The target is the tail assembly chaperone of Pokkenvirus.

Target sequence: MQDHVKKHYFIACGQVAWRRSADSDVLQVVPANSVAAFDEPFIRQFNLAQINASLVNNVGSLIGEEIDPTLVAGVTIMSISSLGYMSEEQFRAQPNGAVLAQEIRGQIDAAEAAEAAAADQAERA

Starting minibinder sequence: SDFLDRFDLSDENKKLLRYIIRRFEEAIREAPSEEDRERAIEAMRRLLGPEMFDAYEEELRRQASQ

Predicted complex (target, then binder):
């Protein structure tokens, strides 16, 4: 399992316009989000294809049925935001208060250790 | 063997894109008119974008020359 590999995570927000059947003139416009993770900290053209596909798929999940991509009239990506550089495990984690408190405690302890080391060096001067 | 392998995509994302491409190939093959065929091709191009669509067309030409 390679869940510890870090990637650059992004969230895309957009709208999918689609028809329920080839016979329909009525477009359904459904907003959706998609999370994407890439090896590089930027978005290339082919990444947009993957984001388009993911938005269509996520609309299907929202409405409880598979979307026929040939009935999609268009996908409008409204925003893409960086979520940071993390592993899938970190992205999927739902830490409880105890885990978060331990992480914060570790950061405080490291800062206090650095402060103590700096004070000790200043006394030796 | 898969033209999608040249792109940095996860296996799940490749599977999703292959499904999308297969659906368009079926629609193009079954199109009742040249107008419907052209409409399906343009819709595919919009969804995949120019880079991936160009790669797809290149792969089709490569297969036809074999």
């Amino acid at each position: 399992m390679q869940d510890h590999v870090k990637k650059h995570y992004f969230i895309a927000c957009g709208q999918v316009a689609w028809r329920r059947s080839a016979d329909s003139d009525v477009l359904q416009v459904v907003p959706a989000n998609s999370v994407a993770a890439f090896d590089e900290p930027f978005i290339r053209q082919f990444n947009l294809a993957q984001i388009n596909a993911s938005l269509v798929n996520n609309v299907g999940s929202l409405i409880g049925e598979e979307i026929d991509p040939t009935l999609v009239a268009g996908v409008t990506i409204m925003s893409i935001s960086s979520l940071g550089y993390m592993s899938e495990e970190q992205f999927r984690a739902q830490p409880n208060g105890a885990v978060l408190a331990q992480e914060i405690r570790g950061q405080i302890d490291a800062a206090e250790a650095a402060e103590a080391a700096a004070a000790d060096q200043a006394e030796r001067a | 063997s898969d033209f999608l392998d040249r792109f940095d995509l996860s296996d799940e994302n490749k599977k999703l894109l292959r499904y999308i491409i297969r659906r368009f190939e079926e629609a193009i093959r079954e199109a009742p008119s040249e107008e419907d065929r052209e409409r399906a091709i343009e819709a595919m191009r919009r969804l995949l974008g120019p880079e991936m669509f160009d790669a797809y067309e290149e792969e089709l030409r490569r297969q036809a020359s074999q």

All structures and binding outcomes here are computational predictions; none was measured experimentally.

## Variant 1: Leu17 and Glu51

Binder Leu17, which rested on target Ala53, became Lys. Glu51, which touched target Gln45 and hydrogen-bonded to the Phe46 backbone, became Arg. The modelled interface deteriorated severely, and the binder could no longer be placed reliably. Burying a charge against alanine is a plausible cause, though the charge reversal may also have contributed.

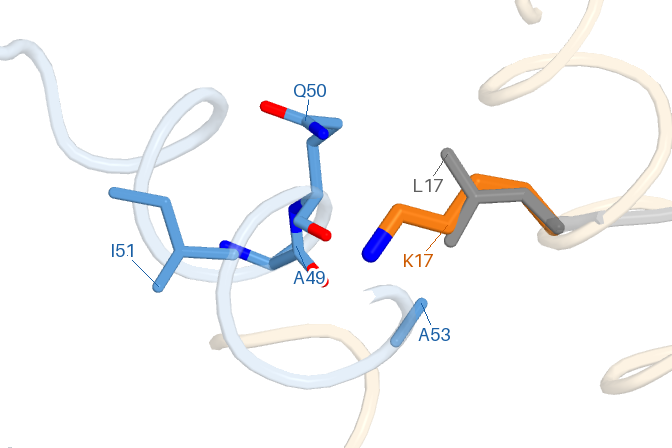
Leu17 to Lys, overlaid on the earlier pose, with the old side chain gray, the new orange, and target Ala49, Gln50, Ile51 and Ala53 blue. These views use one predicted model apiece and draw its polar contacts as dashes; the text counts only contacts that most of the models share.

## Variant 2: Arg23 and Leu47

The binder mutations were Arg23 to Ser and Leu47 to Ala. The arginine had formed a salt bridge with target Asp68 and touched Pro69; the leucine met target Asn52 through packing and a backbone hydrogen bond. The pair was predicted to diminish binding greatly. No dependable pose emerged, probably because such short side chains could not replace the charge pairing and packing.

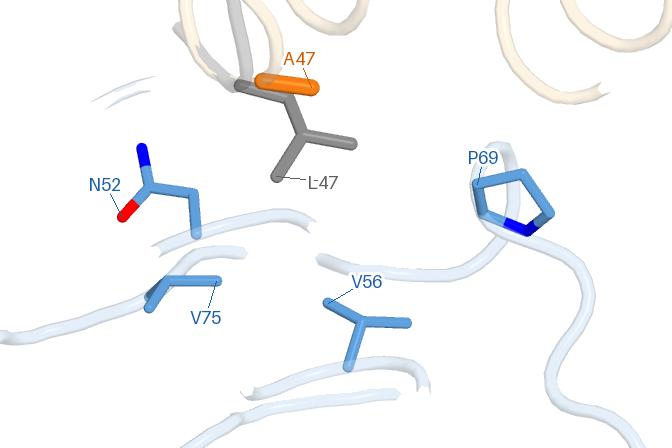
Leu47 to Ala, overlaid on the earlier pose, with target Asn52, Val56, Pro69 and Val75.

## Variant 3: Leu9 and Pro50

Leu9, in a binder loop against target Phe46 and Gln50, became Ile, while Pro50, in helix 4 against target Gln45, became Asp. The modelled interface improved, making this the current lead. Ile9 kept only Gln50, and Asp50 grazed Gln45. Binder Asp8 and Glu51 gained backbone hydrogen bonds to target Gln50 and Gln45 respectively, and binder Arg23 reached target Thr70. Either mutation may have let its neighbours settle better.

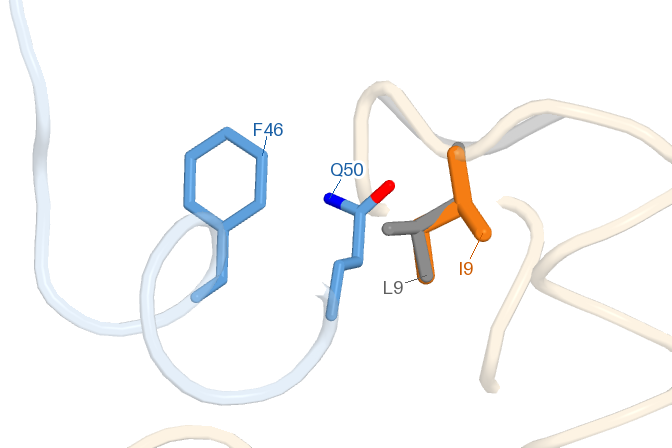
Leu9 to Ile, with target Phe46 and Gln50.

## Variant 4: Leu16 and Tyr19

In binder helix 2, Leu16 became Pro and Tyr19 became Leu. The first had covered target Ala53 and Asn57; the second hydrogen-bonded to target Glu66 and leaned on Pro69. Predicted binding diminished sharply. Pro16 only brushed Asn57, Leu19 made no lasting contact, and binder Asp8 lost its hydrogen bonds, although Arg23 gained a salt bridge to target Glu66. Proline may have distorted the helix, compounding the lost packing.

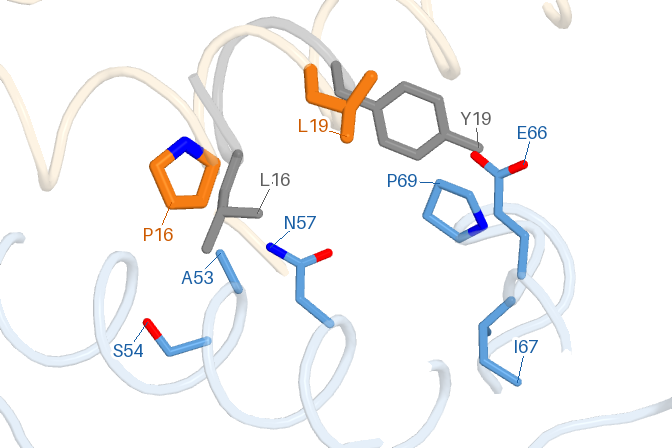
Leu16 to Pro and Tyr19 to Leu, with target Ala53, Asn57, Glu66 and Pro69.

## Variant 5: Asp8 and Pro32

Binder Asp8 became Pro, and Pro32, a loop residue off the interface, became Lys. Asp8 had touched target Asp39 and Phe46, with hydrogen bonds to the Asp39 backbone and, through its own backbone, to Gln50. The mutations were predicted to boost binding, and both were carried forward. Pro8 contacted only Phe46. Relieving repulsion between the aspartates, or stiffening the loop, may have outweighed the lost bonds, though Lys32 could share the credit.

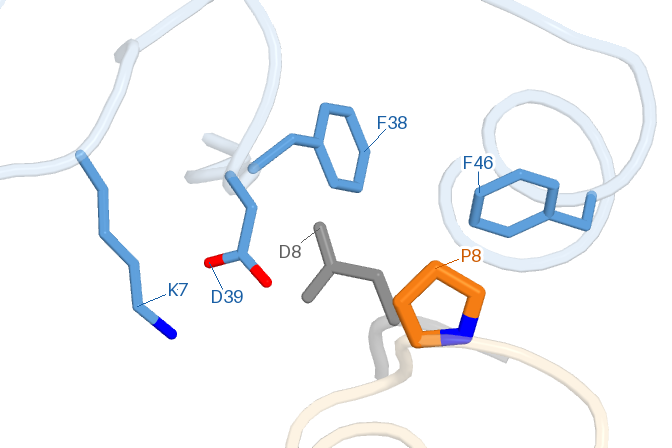
Asp8 to Pro, with target Lys7, Phe38, Asp39 and Phe46.

## Variant 6: Glu12 and Ile21

Glu12 to His and Ile21 to Val changed two binder helix 2 residues without stable target contacts. The modelled interface improved, and this variant became the current lead. Neither new residue engaged the target, but binder Leu17 now also reached target Ala49, perhaps through a small adjustment of the helix.

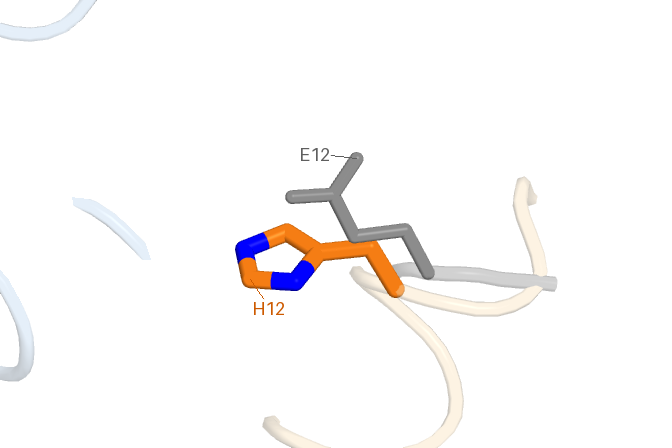
Glu12 to His, with no target residue close enough to draw.

## Variant 7: Glu25 and Gln66

Binder Glu25, in helix 2, became Asp, and the terminal Gln66 became Asn; neither had engaged the target. Predicted binding was essentially unchanged, so the current lead stayed. Both shorter residues remained off the interface. Binder Ala27 and Glu51 lost packing on target Thr70 and Gln45 respectively, apparently at little cost.

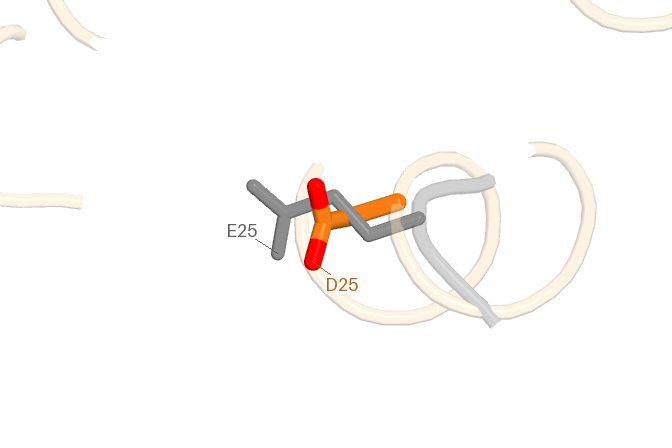
Glu25 to Asp, with no target residue nearby.

## Variant 8: Arg6 and Ala40

Arg6 to Gln, in binder helix 1, accompanied Ala40 to Leu, in helix 3. Neither original residue had a persistent target partner. The modelled interface held about level, and the mutations were not kept. Leu40 skimmed target Thr70, probably too lightly to help, while binder Leu17 and Arg23 stopped packing against target Ala49 and Thr70 respectively.

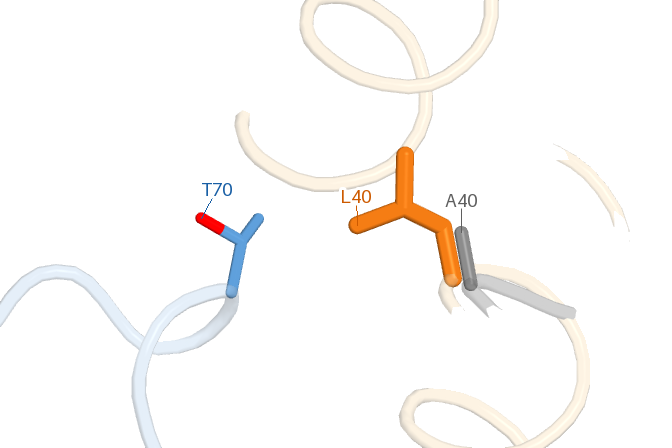
Ala40 to Leu, with target Thr70.

## Variant 9: Leu47 and Glu51

Binder Leu47 and Glu51 both became Phe. Their backbones had hydrogen-bonded to target Asn52 and Gln45 respectively, with Glu51 also packing there. The modelled interface deteriorated badly. Those contacts survived, and Phe47 added packing on target Asn52, Ala53 and Val56, but binder Leu17 left target Ala49. The ring at 47 may have crowded helix 2, although the contacts hardly explain so large a loss.

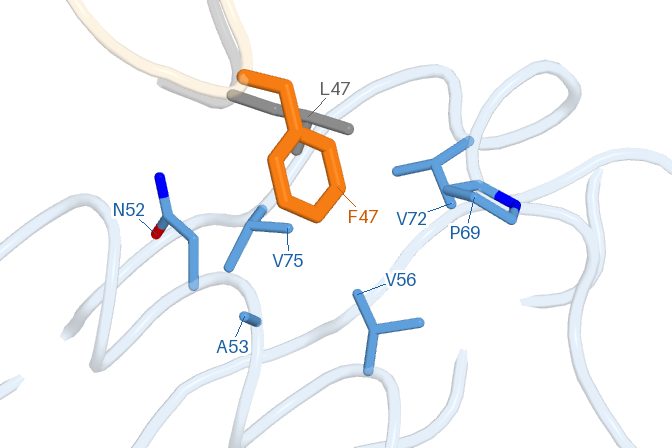
Leu47 to Phe, with target Asn52, Ala53, Val56 and Pro69.

## Variant 10: Asp2 and Glu26

Asp2 to Ala and Glu26 to Arg replaced acids in binder helices 1 and 2, both outside the interface. Together they were predicted to diminish binding. Neither replacement reached the target, and packing was lost at target Ala49 and Thr70. Variant 8 tolerated those same losses, so the contacts leave this unexplained; altered charge or helix stability might matter.

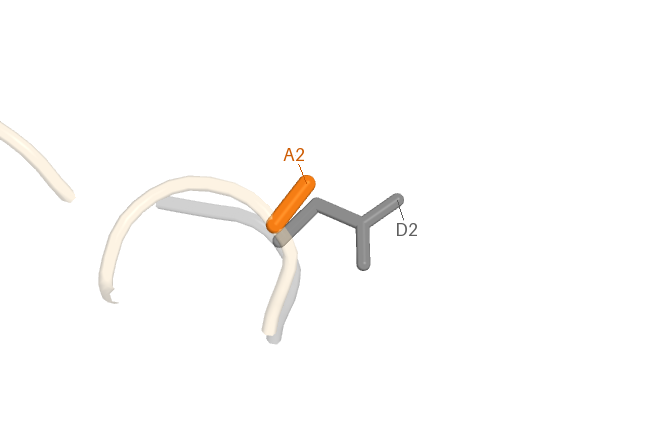
Asp2 to Ala, with no target residue in range.

## Variant 11: Pro8 and Tyr19

Binder Pro8, against target Phe46, became Leu, and Tyr19, lying across target Glu66 and Pro69, became Met. The modelled interface deteriorated. Leu8 kept Phe46 and added target Asp39, but Met19 lost Pro69 and scarcely reached Glu66. Extra loop packing apparently could not offset losing the aromatic ring, the proline's rigidity, or both.

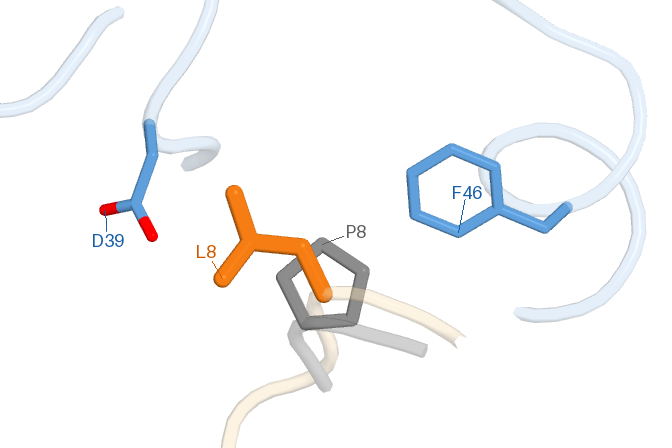
Pro8 to Leu, with target Asp39 and Phe46.

## Variant 12: Asp36 and Ile41

In binder helix 3, Asp36 became Ala and Ile41 became Arg, at positions without regular target contact. Predicted binding stayed much the same, and the current lead stood. No contacts changed, suggesting that these positions had little bearing on recognition.

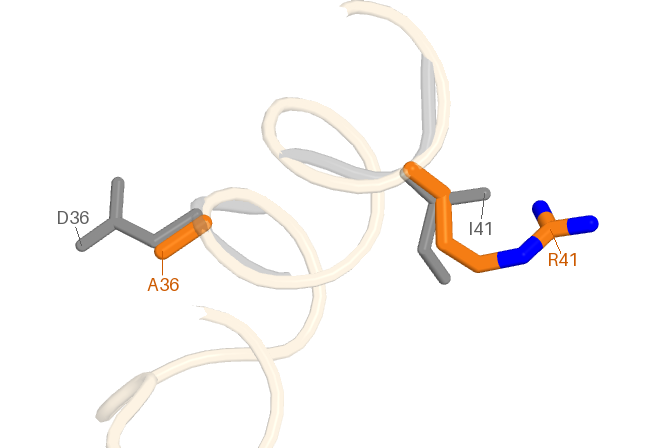
Asp36 to Ala and Ile41 to Arg, with no target residue nearby.

## Variant 13: Asn13 and Arg23

Binder Asn13, hydrogen-bonded to target Gln50, became Arg. Binder Arg23, which paired with target Asp68, touched Pro69 and hydrogen-bonded to Thr70, became Asp. These mutations were predicted to diminish binding drastically, leaving no trustworthy pose. An acid facing Asp68 would be expected to repel it, and arginine may have been too long for the Gln50 site.

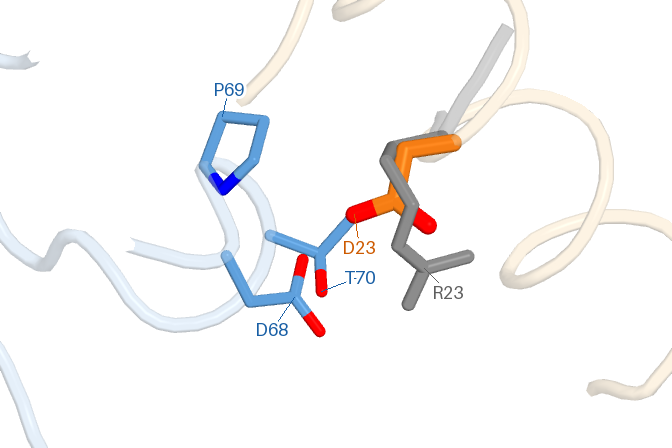
Arg23 to Asp, overlaid on the earlier pose, with target Asp68, Pro69 and Thr70.

## Variant 14: Tyr19 and Leu47

Binder Tyr19, against target Glu66 and Pro69, became Arg, and Leu47, backbone-bonded to target Asn52, became Phe. Predicted binding diminished. Arg19 only grazed target Asn57 and Glu66, forming no salt bridge, while Phe47 traded the hydrogen bond for packing on target Ala53, Val56 and Pro69. A complementary charge seemed a poor substitute for the tyrosine ring, though its effect was not isolated.

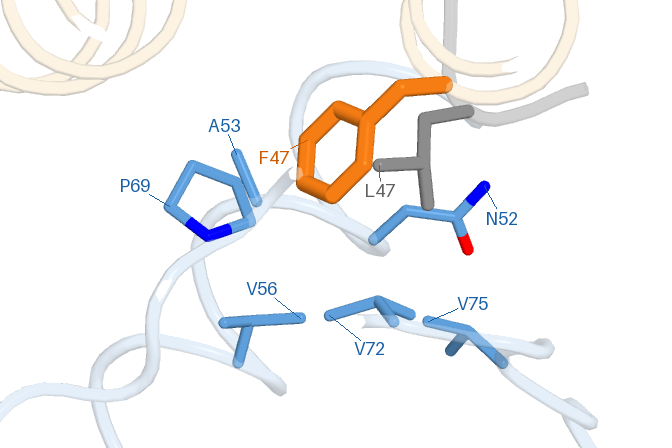
Leu47 to Phe, with target Asn52, Ala53, Val56 and Pro69.

## Variant 15: Ile20 and Leu48

Tyrosine replaced both binder Ile20, seated on target Ala53 and Pro69, and Leu48, lightly touching target Gln45 and Ala49. The modelled interface was about as good as before, and neither mutation was kept. Tyr20 retained both partners and added target Val56; Tyr48 brushed Ala49. Binder Arg23 and Arg39 gained salt bridges to target Glu66 and Asp25 respectively, perhaps offset by Arg39 approaching target Arg19 and by lost packing at binder Leu17 and Tyr19.

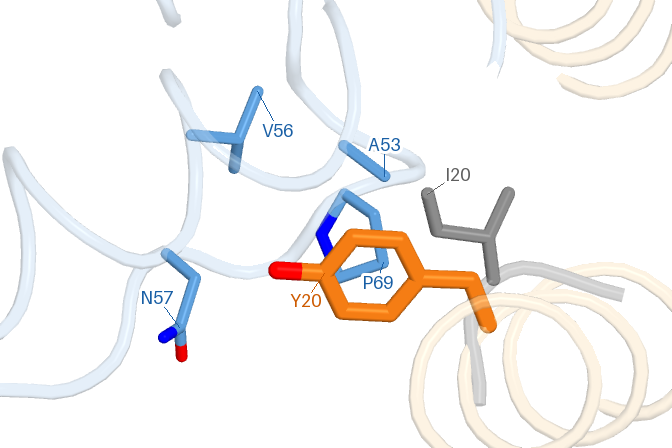
Ile20 to Tyr, with target Ala53, Val56, Asn57 and Pro69.

## Variant 16: Ile20 and Leu47

Ile20 to Met altered the binder residue spanning target Ala53 and Pro69, and Leu47 to Tyr the one bonded to target Asn52. A steep deterioration of the modelled interface followed. Met20 kept only Pro69, while Tyr47 lost the hydrogen bond and skimmed target Ala49, Pro69 and Val72. Binder Leu17 also left Ala53, so uncovering that small nonpolar patch probably contributed.

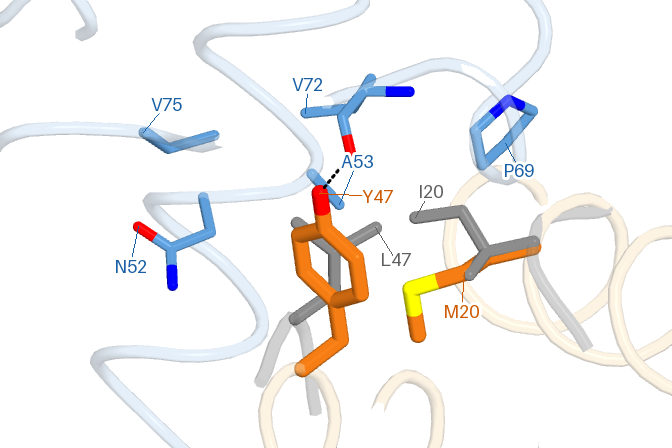
Leu47 to Tyr and Ile20 to Met, with target Asn52, Ala53, Pro69 and Val72.

## Variant 17: Ile9 and Leu16

Binder Ile9, against target Gln50, became Asn, and Leu16, against target Ala53 and Asn57, became Val. The pair was predicted to diminish binding markedly. Asn9 hydrogen-bonded to Gln50 and Val16 kept both partners, yet binder Asn13, Leu17 and Arg23 each lost some packing. A polar residue may have unsettled the loop, or valine, a poorer helix former, may have weakened helix 2.

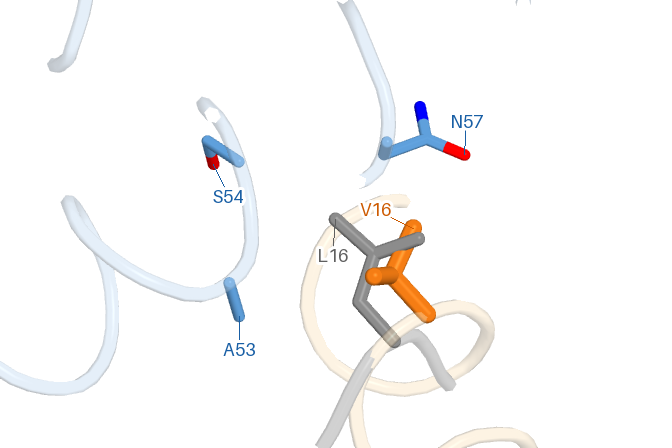
Leu16 to Val, with target Ala53, Ser54 and Asn57.

## Variant 18: Tyr19 and Leu47

Binder Tyr19, which lay on target Glu66 and Pro69, became Met, and Leu47, bonded to target Asn52, became Tyr. The modelled interface deteriorated greatly. Met19 hardly reached Glu66, and Tyr47 exchanged its hydrogen bond for packing on target Ala53 and Pro69. Binder Leu17 lost both target Ala49 and Ala53, suggesting that the larger ring displaced it.

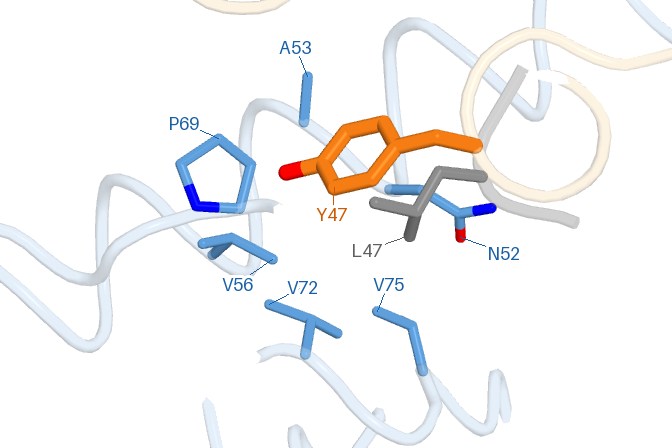
Leu47 to Tyr, with target Asn52, Ala53, Val56 and Pro69.

## The final design and the target's preferences

Variant 6 was the best overall, with a confidently modelled interface and far better predicted binding than the start. It carried Asp8 to Pro, Leu9 to Ile, Glu12 to His, Ile21 to Val, Pro32 to Lys and Pro50 to Asp.

Final sequence: SDFLDRFPISDHNKKLLRYIVRRFEEAIREAKSEEDRERAIEAMRRLLGDEMFDAYEEELRRQASQ

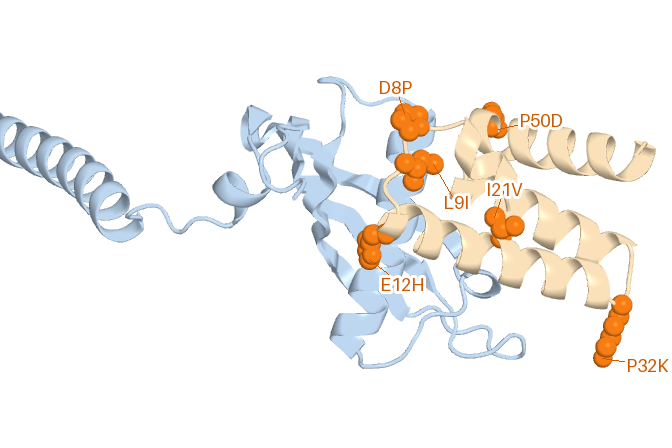
The final complex, with the target pale blue, the binder pale orange and the mutated side chains as orange spheres.

The predictions favor a largely nonpolar face on binder helix 2: Leu16, Leu17 and Ile20 around target Ala53, and Tyr19, Phe24 and Ala27 along target Pro69 and Thr70. Polar anchors flank it, with binder Asn13 hydrogen-bonding to target Gln50 and a positive Arg23 pairing with target Asp68. They also favor a nonpolar binder loop, Phe7, Pro8 and Ile9, over target Phe46 and Gln50, with no acid beside target Asp39. Binder Met52 covers target Phe46 and Ala49, while the backbones of binder Leu47 and Glu51 hold target Asn52 and Gln45.

Because mutations came in pairs, individual rules remain inferences. On the binder, the predictions argue against Pro or Val at 16, a charge at 17, a polar residue at 9, and replacing Tyr19 or Arg23. Position 20 accommodated tyrosine, but position 47 fared best as leucine: every variant with an aromatic ring there had weaker predicted binding, even when the ring added contacts.